# Fitting a nanobody to a helical site on a transposase

A glutamate on one helix of the target, a transposase from Actinomycetaceae, met several residues of the starting nanobody, in part by hydrogen bonding to their backbone. Beside it lay a patch of nonpolar side chains with a polar rim. All structures and binding outcomes described here were computed, and none was measured.

The target sequence, possibly a single domain of the protein, was: MSEKKPRKSYTPEFRRDAASIVIDQGVRIVSVAHELGVGEALLGRWVKHERERRQAEETGTPTTAFTC

The starting nanobody was: QVQLQESGGGLVQPGGSLRLSCAASGSTSSILREGWYRQAPGKQRELVAAIFRLGKTEYADSVKGRFTISRDNAKNTVYLQMNSLKPEDTAVYYCTALTLRGARHYWGQGTQVTVSS

Co-folded model of the target and the binder:
């Protein structure tokens, strides 16, 4: 039996804002994920992507891109 | 823009109680978490208690069992009930609101709480 899940659509701004709450404001991923109704693993990927984006911007060093 | 107005601070003897209030106004719909930080002279600002939009609460270990945070959604007001106060609770207490949009904290002006005999 296959089940087609609805695809959730998150704007780049929403993803960056959610990740920034974790990174800049120190709120735990489990708490932000619960409040936003987002899976912890998905939010974790957003946080990782945002940290990598910031690192590349700071140093100018290219990083191998990861598809979200 | 979120504006925060604290009240309820003051001088109290050890073992006493105070209740702080924080009324929020402005663009409050994006608030994810509200709470209280405190800062004593010569120390870094620390989280005391927080309440999330969905009702989850968090407390600093040093205040667990003595402080209770609550919210009245109809009044956009957050309360901090502080019981069994100790001299080490002396600090300026700041109400805060953390908004999702912009991932930003807003701060009140602070209210002094002094616990002294």
């Amino acid at each position: 039996m296959s089940e087609k899940k609805p695809r959730k659509s998150y704007t780049p701004e929403f993803r960056r804002d959610a990740a920034s709450i974790v990174i800049d404001q120190g709120v735990r991923i489990v708490s932000v994920a619960h409040e936003l109704g987002v899976g912890e693993a998905l939010l974790g990927r957003w946080v990782k992507h945002e940290r990598e984006r910031r690192q590349a911007e700071e140093t100018g060093t290219p990083t191998t891109a990861f598809t979200c | 823009q979120v504006q925060l107005q604290e009240s309820g601070g003051g001088l109290v003897q050890p073992g006493g109680s105070l209740r702080l209030s924080c009324a929020a106004s402005g663009s409050t719909s994006s608030i994810l978490r509200e709470g209280w930080y405190r800062q004593a002279p010569g120390k870094q600002r620390e989280l005391v208690a927080a309440i999330f939009r969905l009702g989850k609460t968090e407390y600093a270990d040093s205040v667990k069992g003595r402080f209770t945070i609550s919210r009245d959604n109809a009044k956009n007001t957050v309360y901090l009930q502080m019981n069994s106060l100790k001299p080490e609770d002396t600090a300026v207490y700041y109400c805060t609101a953390l908004t999702l949009r912009g991932a930003r904290h807003y701060w009140g002006q602070g209210t002094q709480v002094t616990v002294s005999s």

Residues are numbered sequentially along each chain, not by an antibody scheme. The nanobody's CDR2 loop faced that glutamate, target E35, while CDR3 covered the patch around target I21 and reached target Q25. Each mutant was made from the best design so far, the incumbent, and compared with it. All mutations were in the nanobody.

## CDR3 and the edge of CDR2

L100F enlarged a CDR3 leucine that nestled among target F14, D17, I21 and L36. Predicted affinity fell. The phenylalanine kept those neighbors and also reached target A18, so extra contact was not enough; a flat, rigid ring may have suited the hollow less well than a branched chain.

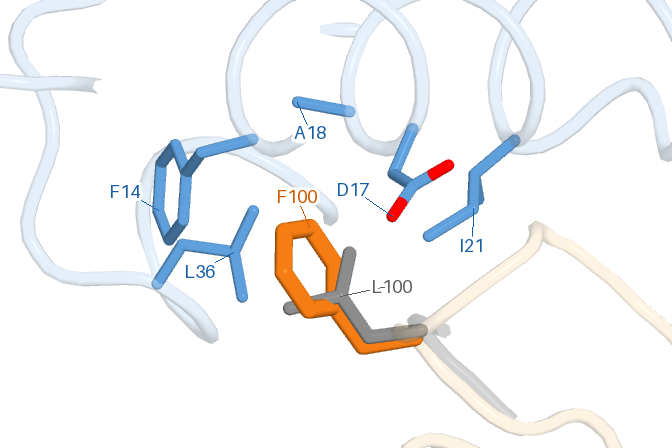
L100F among target F14, D17, A18, I21 and L36, with the old side chain gray, the new one orange and target residues blue. In every panel, a dashed line is a polar contact in that particular model; the discussion ignores those that don't recur across predictions.

R104P replaced a CDR3 arginine that only grazed target Q25. The mutant underperformed badly in silico and could not be placed reliably on the target. Proline restricts the backbone and lacks an amide hydrogen, so it may have distorted the loop next to nanobody A103, whose backbone bonded to Q25.

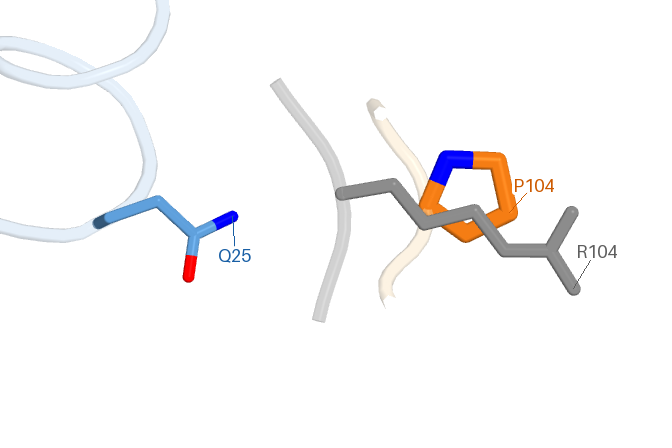
R104P beside target Q25.

In CDR2, K56L changed a lysine that had no consistent partner on the target. Predicted affinity dropped. The leucine just brushed target S31 and E35, while nanobody L54 lost touch with target H34, suggesting a small, unfavorable shift of the loop.

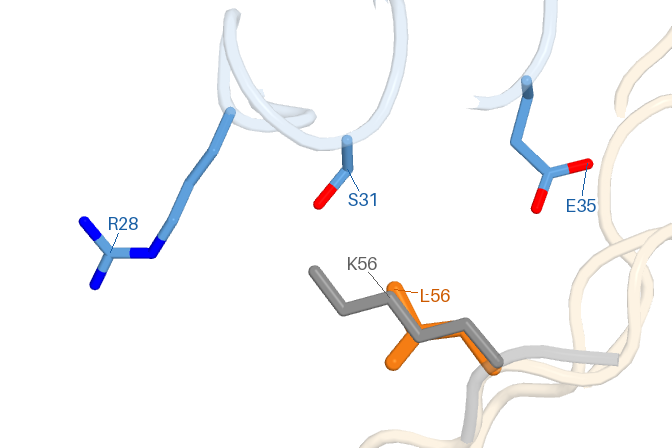
K56L with target R28, S31 and E35.

H105I removed a CDR3 histidine that both lay against target Q25 and hydrogen bonded to it. This mutant outperformed the starting design in silico and became the incumbent. Isoleucine kept the packing without the bond. An exposed hydrogen bond often gains little over bonding to water, and a β-branched residue may also have steadied an extended backbone.

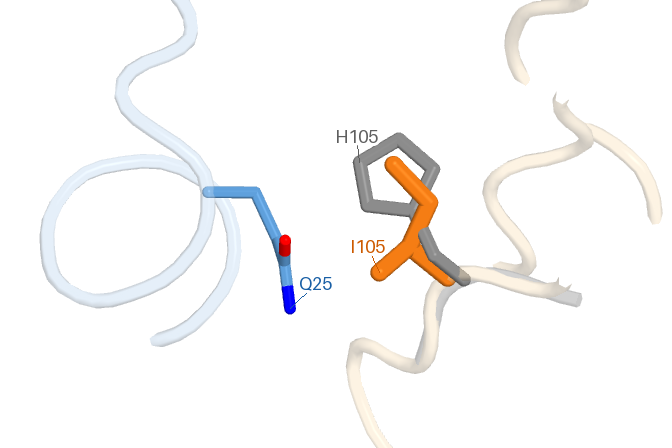
H105I against target Q25.

## The CDR1 and CDR2 leucines

L32H altered the CDR1 leucine, which in the incumbent rested on target I21 and E35. Predicted affinity fell steeply, and no dependable binding arrangement emerged. A polar ring was probably a poor substitute for nonpolar cover over I21.

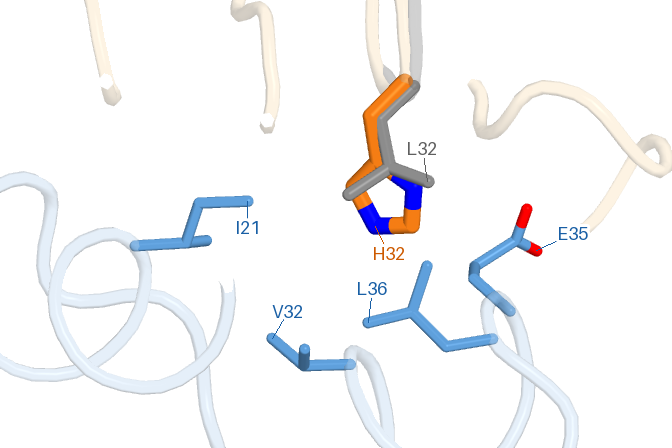
L32H, laid onto the incumbent's pose, with target I21, V32, E35 and L36.

L54V shortened a CDR2 leucine that touched target H34 and E35 and bonded to E35 through its backbone. The result was a large fall in predicted affinity. Valine kept the E35 contacts but no longer reached H34. Nanobody L32 gained contact with target L36, while the salt bridge from nanobody E58 to target R28 disappeared, so the shorter side chain may have changed how the nanobody sat.

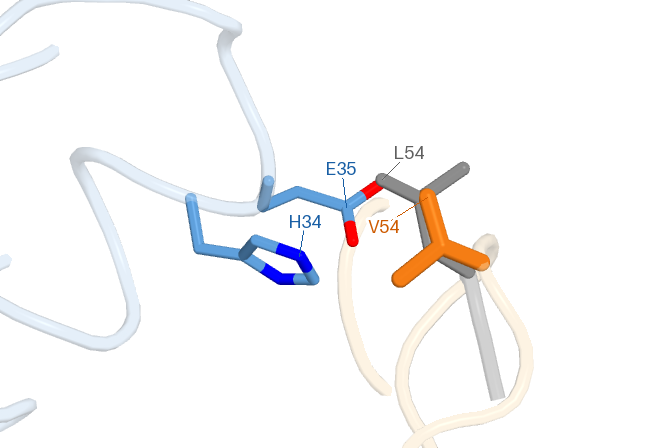
L54V beside target H34 and E35.

## The surface around target I21 and Q25

A103Q lengthened a CDR3 alanine that sat against target S20 and I21, its backbone bonded to target Q25. It underperformed severely in silico, leaving the complex uncertain. So close to the helix, there was probably room for little more than a methyl group.

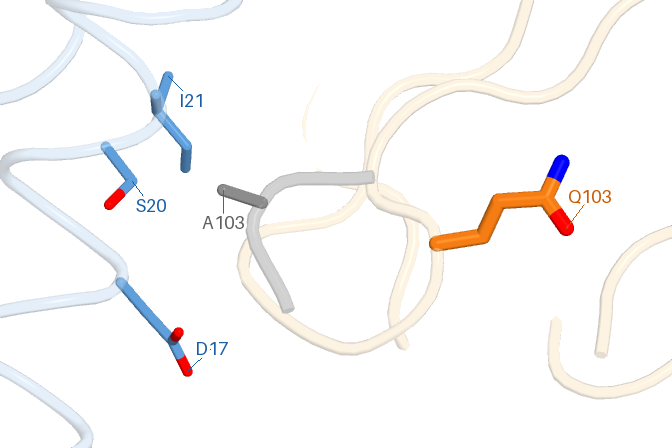
A103Q, laid onto the incumbent's pose, with target D17, S20 and I21.

L98Y put an aromatic ring in place of a CDR3 leucine touching target I21 and Q25. Predicted affinity plunged, and the model found no convincing placement. Tyrosine was likely too bulky for this space.

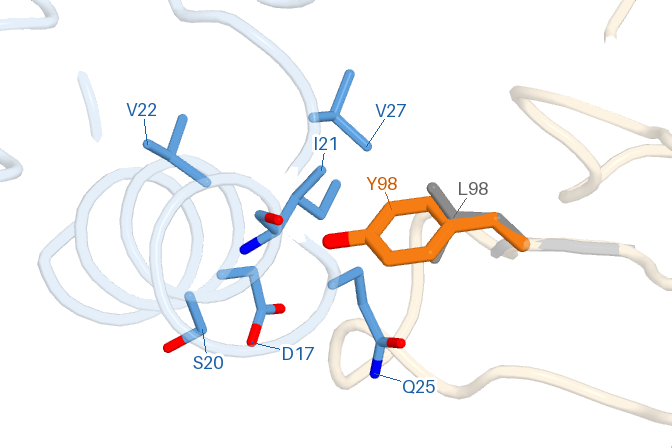
L98Y, laid onto the incumbent's pose, with target D17, S20, I21, V22, Q25 and V27.

L32S returned to the CDR1 leucine lying on target I21 and E35. Predicted affinity fell sharply, again without a trustworthy complex. Since both a small polar residue and a larger one did poorly here, the position appeared to need leucine's nonpolar bulk.

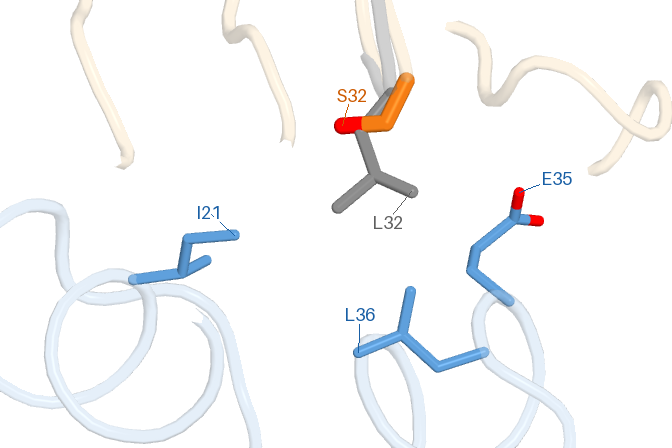
L32S, laid onto the incumbent's pose, with target I21, E35 and L36.

I105V trimmed one carbon from the isoleucine resting on target Q25. Predicted affinity held steady, and I105 was retained. Valine made the same contact, consistent with a preference for a β-branched nonpolar residue of either length.

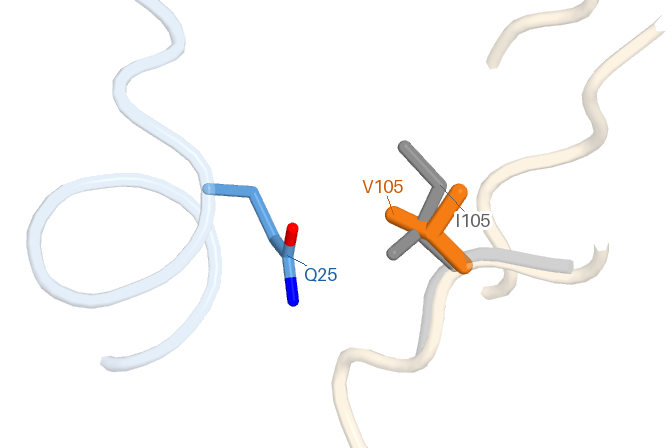
I105V against target Q25.

## Contacts across CDR2 and CDR3

E58D shortened a CDR2 glutamate that formed a salt bridge with target R28 and a hydrogen bond with target S31. The mutant performed about as well as the incumbent in silico and was not adopted. Aspartate kept the bridge but lost the S31 bond, which therefore seemed dispensable while the bridge remained.

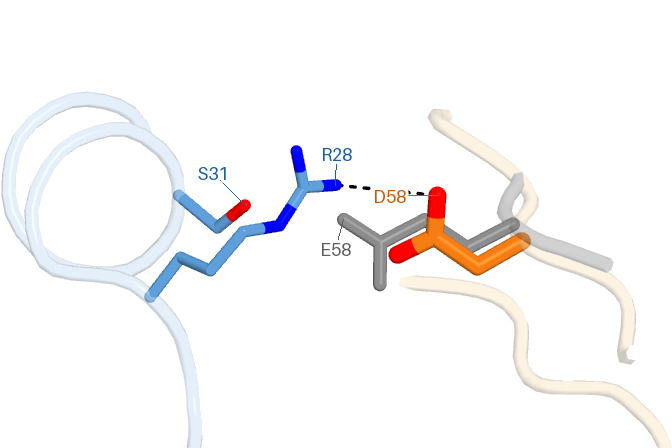
E58D with target R28 and S31.

L98I moved the branch point of the leucine contacting target I21 and Q25. Predicted affinity rose, and the new incumbent carried H105I + L98I. Isoleucine touched the same residues, so the contacts did not explain the gain. A closer fit or a steadier CDR3 backbone was plausible, and either would agree with tyrosine's poor showing.

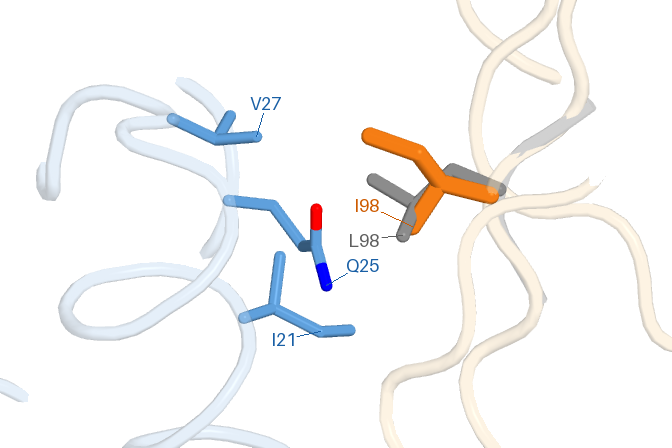
L98I with target I21, Q25 and V27.

L54H offered a polar ring where leucine lay on target H34 and E35. It underperformed in silico. Histidine kept the packing and backbone bond and added hydrogen bonds to both residues. Nanobody R53 also gained a salt bridge to E35, though nanobody K56 lost a hydrogen bond it had by then formed with target S31. The new bonds perhaps failed to repay the cost of shedding water. Taken with valine, this suggested a need for both reach and nonpolar character.

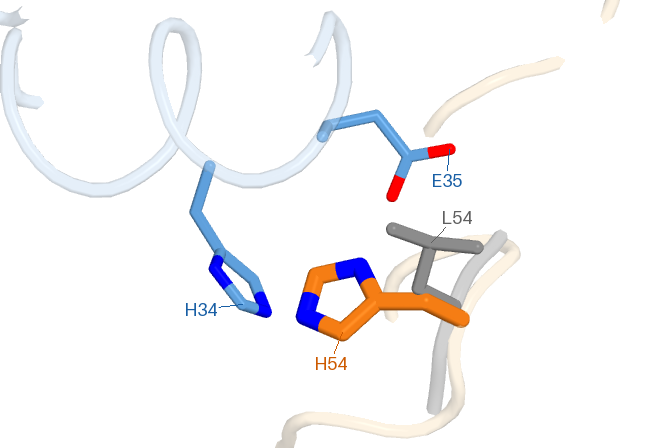
L54H beside target H34 and E35.

## The margins of the interface

T99D introduced a negative charge at a CDR3 threonine that made only glancing contact with target I21. Predicted affinity fell a long way. Aspartate touched I21 just as lightly, and nanobody E58 lost its bond to target S31, changes too modest to explain the drop. Losing a β-branched residue may have unsettled the loop, or the charge may have been unwelcome facing an acidic site.

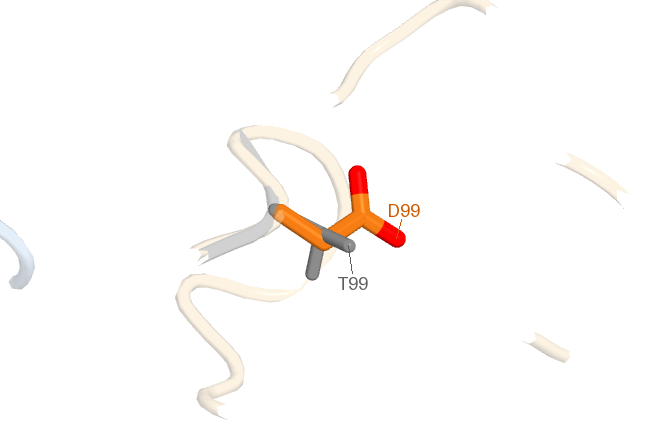
T99D, with no target residue close enough to be drawn.

G102R added a long, charged side chain to a CDR3 glycine whose backbone bonded to target D17. Predicted affinity was essentially unchanged, and glycine stayed. The backbone bond persisted but no salt bridge formed, so the arginine probably pointed into solvent.

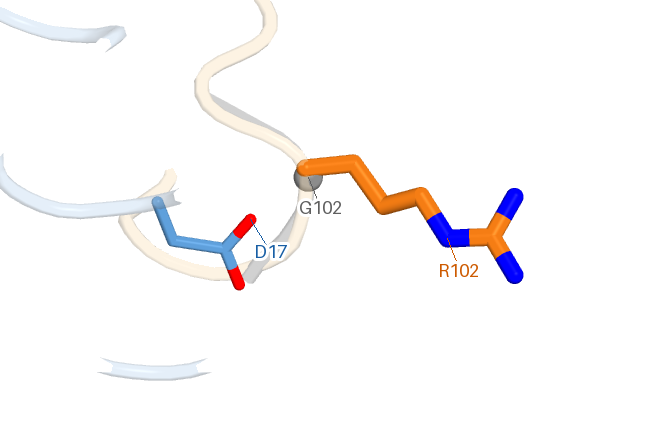
G102R beside target D17.

E58Q neutralized the glutamate paired with target R28 and bonded to target S31. In silico it roughly matched the incumbent, which stood. Glutamine kept the S31 bond without the salt bridge. Nanobody K56 lost its own bond to S31 but also its closeness to the like-charged R28, which may have offset the losses. Neither contact at position 58 seemed essential by itself.

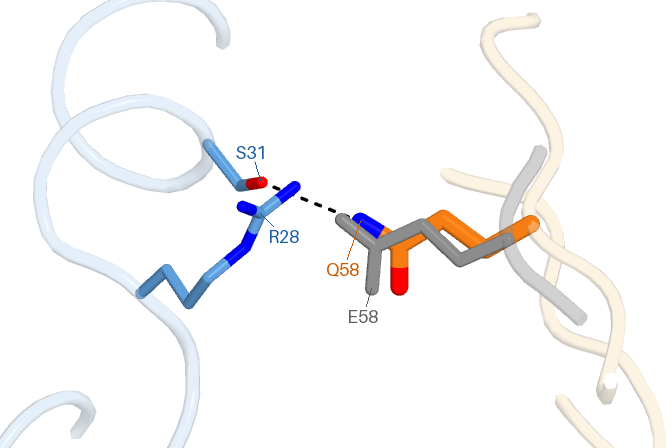
E58Q with target R28 and S31.

G55I placed a branched side chain on a CDR2 glycine that had no lasting contact with the target. The mutant underperformed by a wide margin in silico, with no reliable pose. Glycine allows turn geometries that isoleucine resists, so the mutation may have deformed the loop that held target E35.

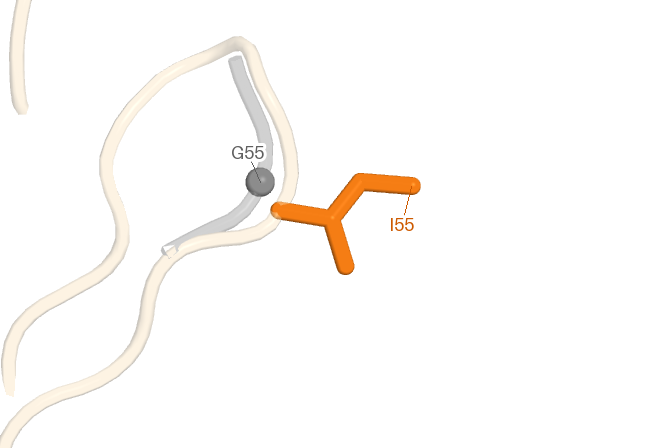
G55I, laid onto the incumbent's pose, with no target residue close enough to be drawn.

## The resulting interface

The best design carried H105I + L98I. It far outperformed the starting nanobody in silico, and its interface was predicted with confidence.

Its sequence was: QVQLQESGGGLVQPGGSLRLSCAASGSTSSILREGWYRQAPGKQRELVAAIFRLGKTEYADSVKGRFTISRDNAKNTVYLQMNSLKPEDTAVYYCTAITLRGARIYWGQGTQVTVSS

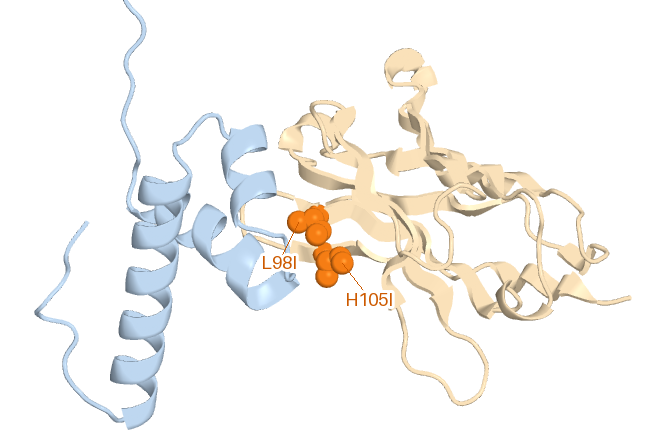
The whole final complex, with the target pale blue, the nanobody pale orange and the side chains changed by H105I + L98I as orange spheres.

The predictions favored nonaromatic, nonpolar side chains over target I21 and its surroundings: leucine at nanobody positions 32 and 100, isoleucine at 98, isoleucine or valine at 105, and a small alanine at 103. In CDR2 they favored a full-length leucine at 54 against target H34 and E35. Nanobody F52, never varied, covered target V27, S31 and E35.

Backbone hydrogen bonds completed the modelled interface, from nanobody R53 and L54 to target E35, G102 to target D17, and A103 to target Q25. Position 58 accepted glutamate, aspartate or glutamine, and 102 accepted arginine.

The predictions disfavored aromatic rings at 98 and 100, polar replacements at 32 and 54, and added bulk at 103. They also argued for keeping nanobody G55, K56 and T99 and avoiding proline at 104, since residues with little direct contact probably helped hold the loops in shape.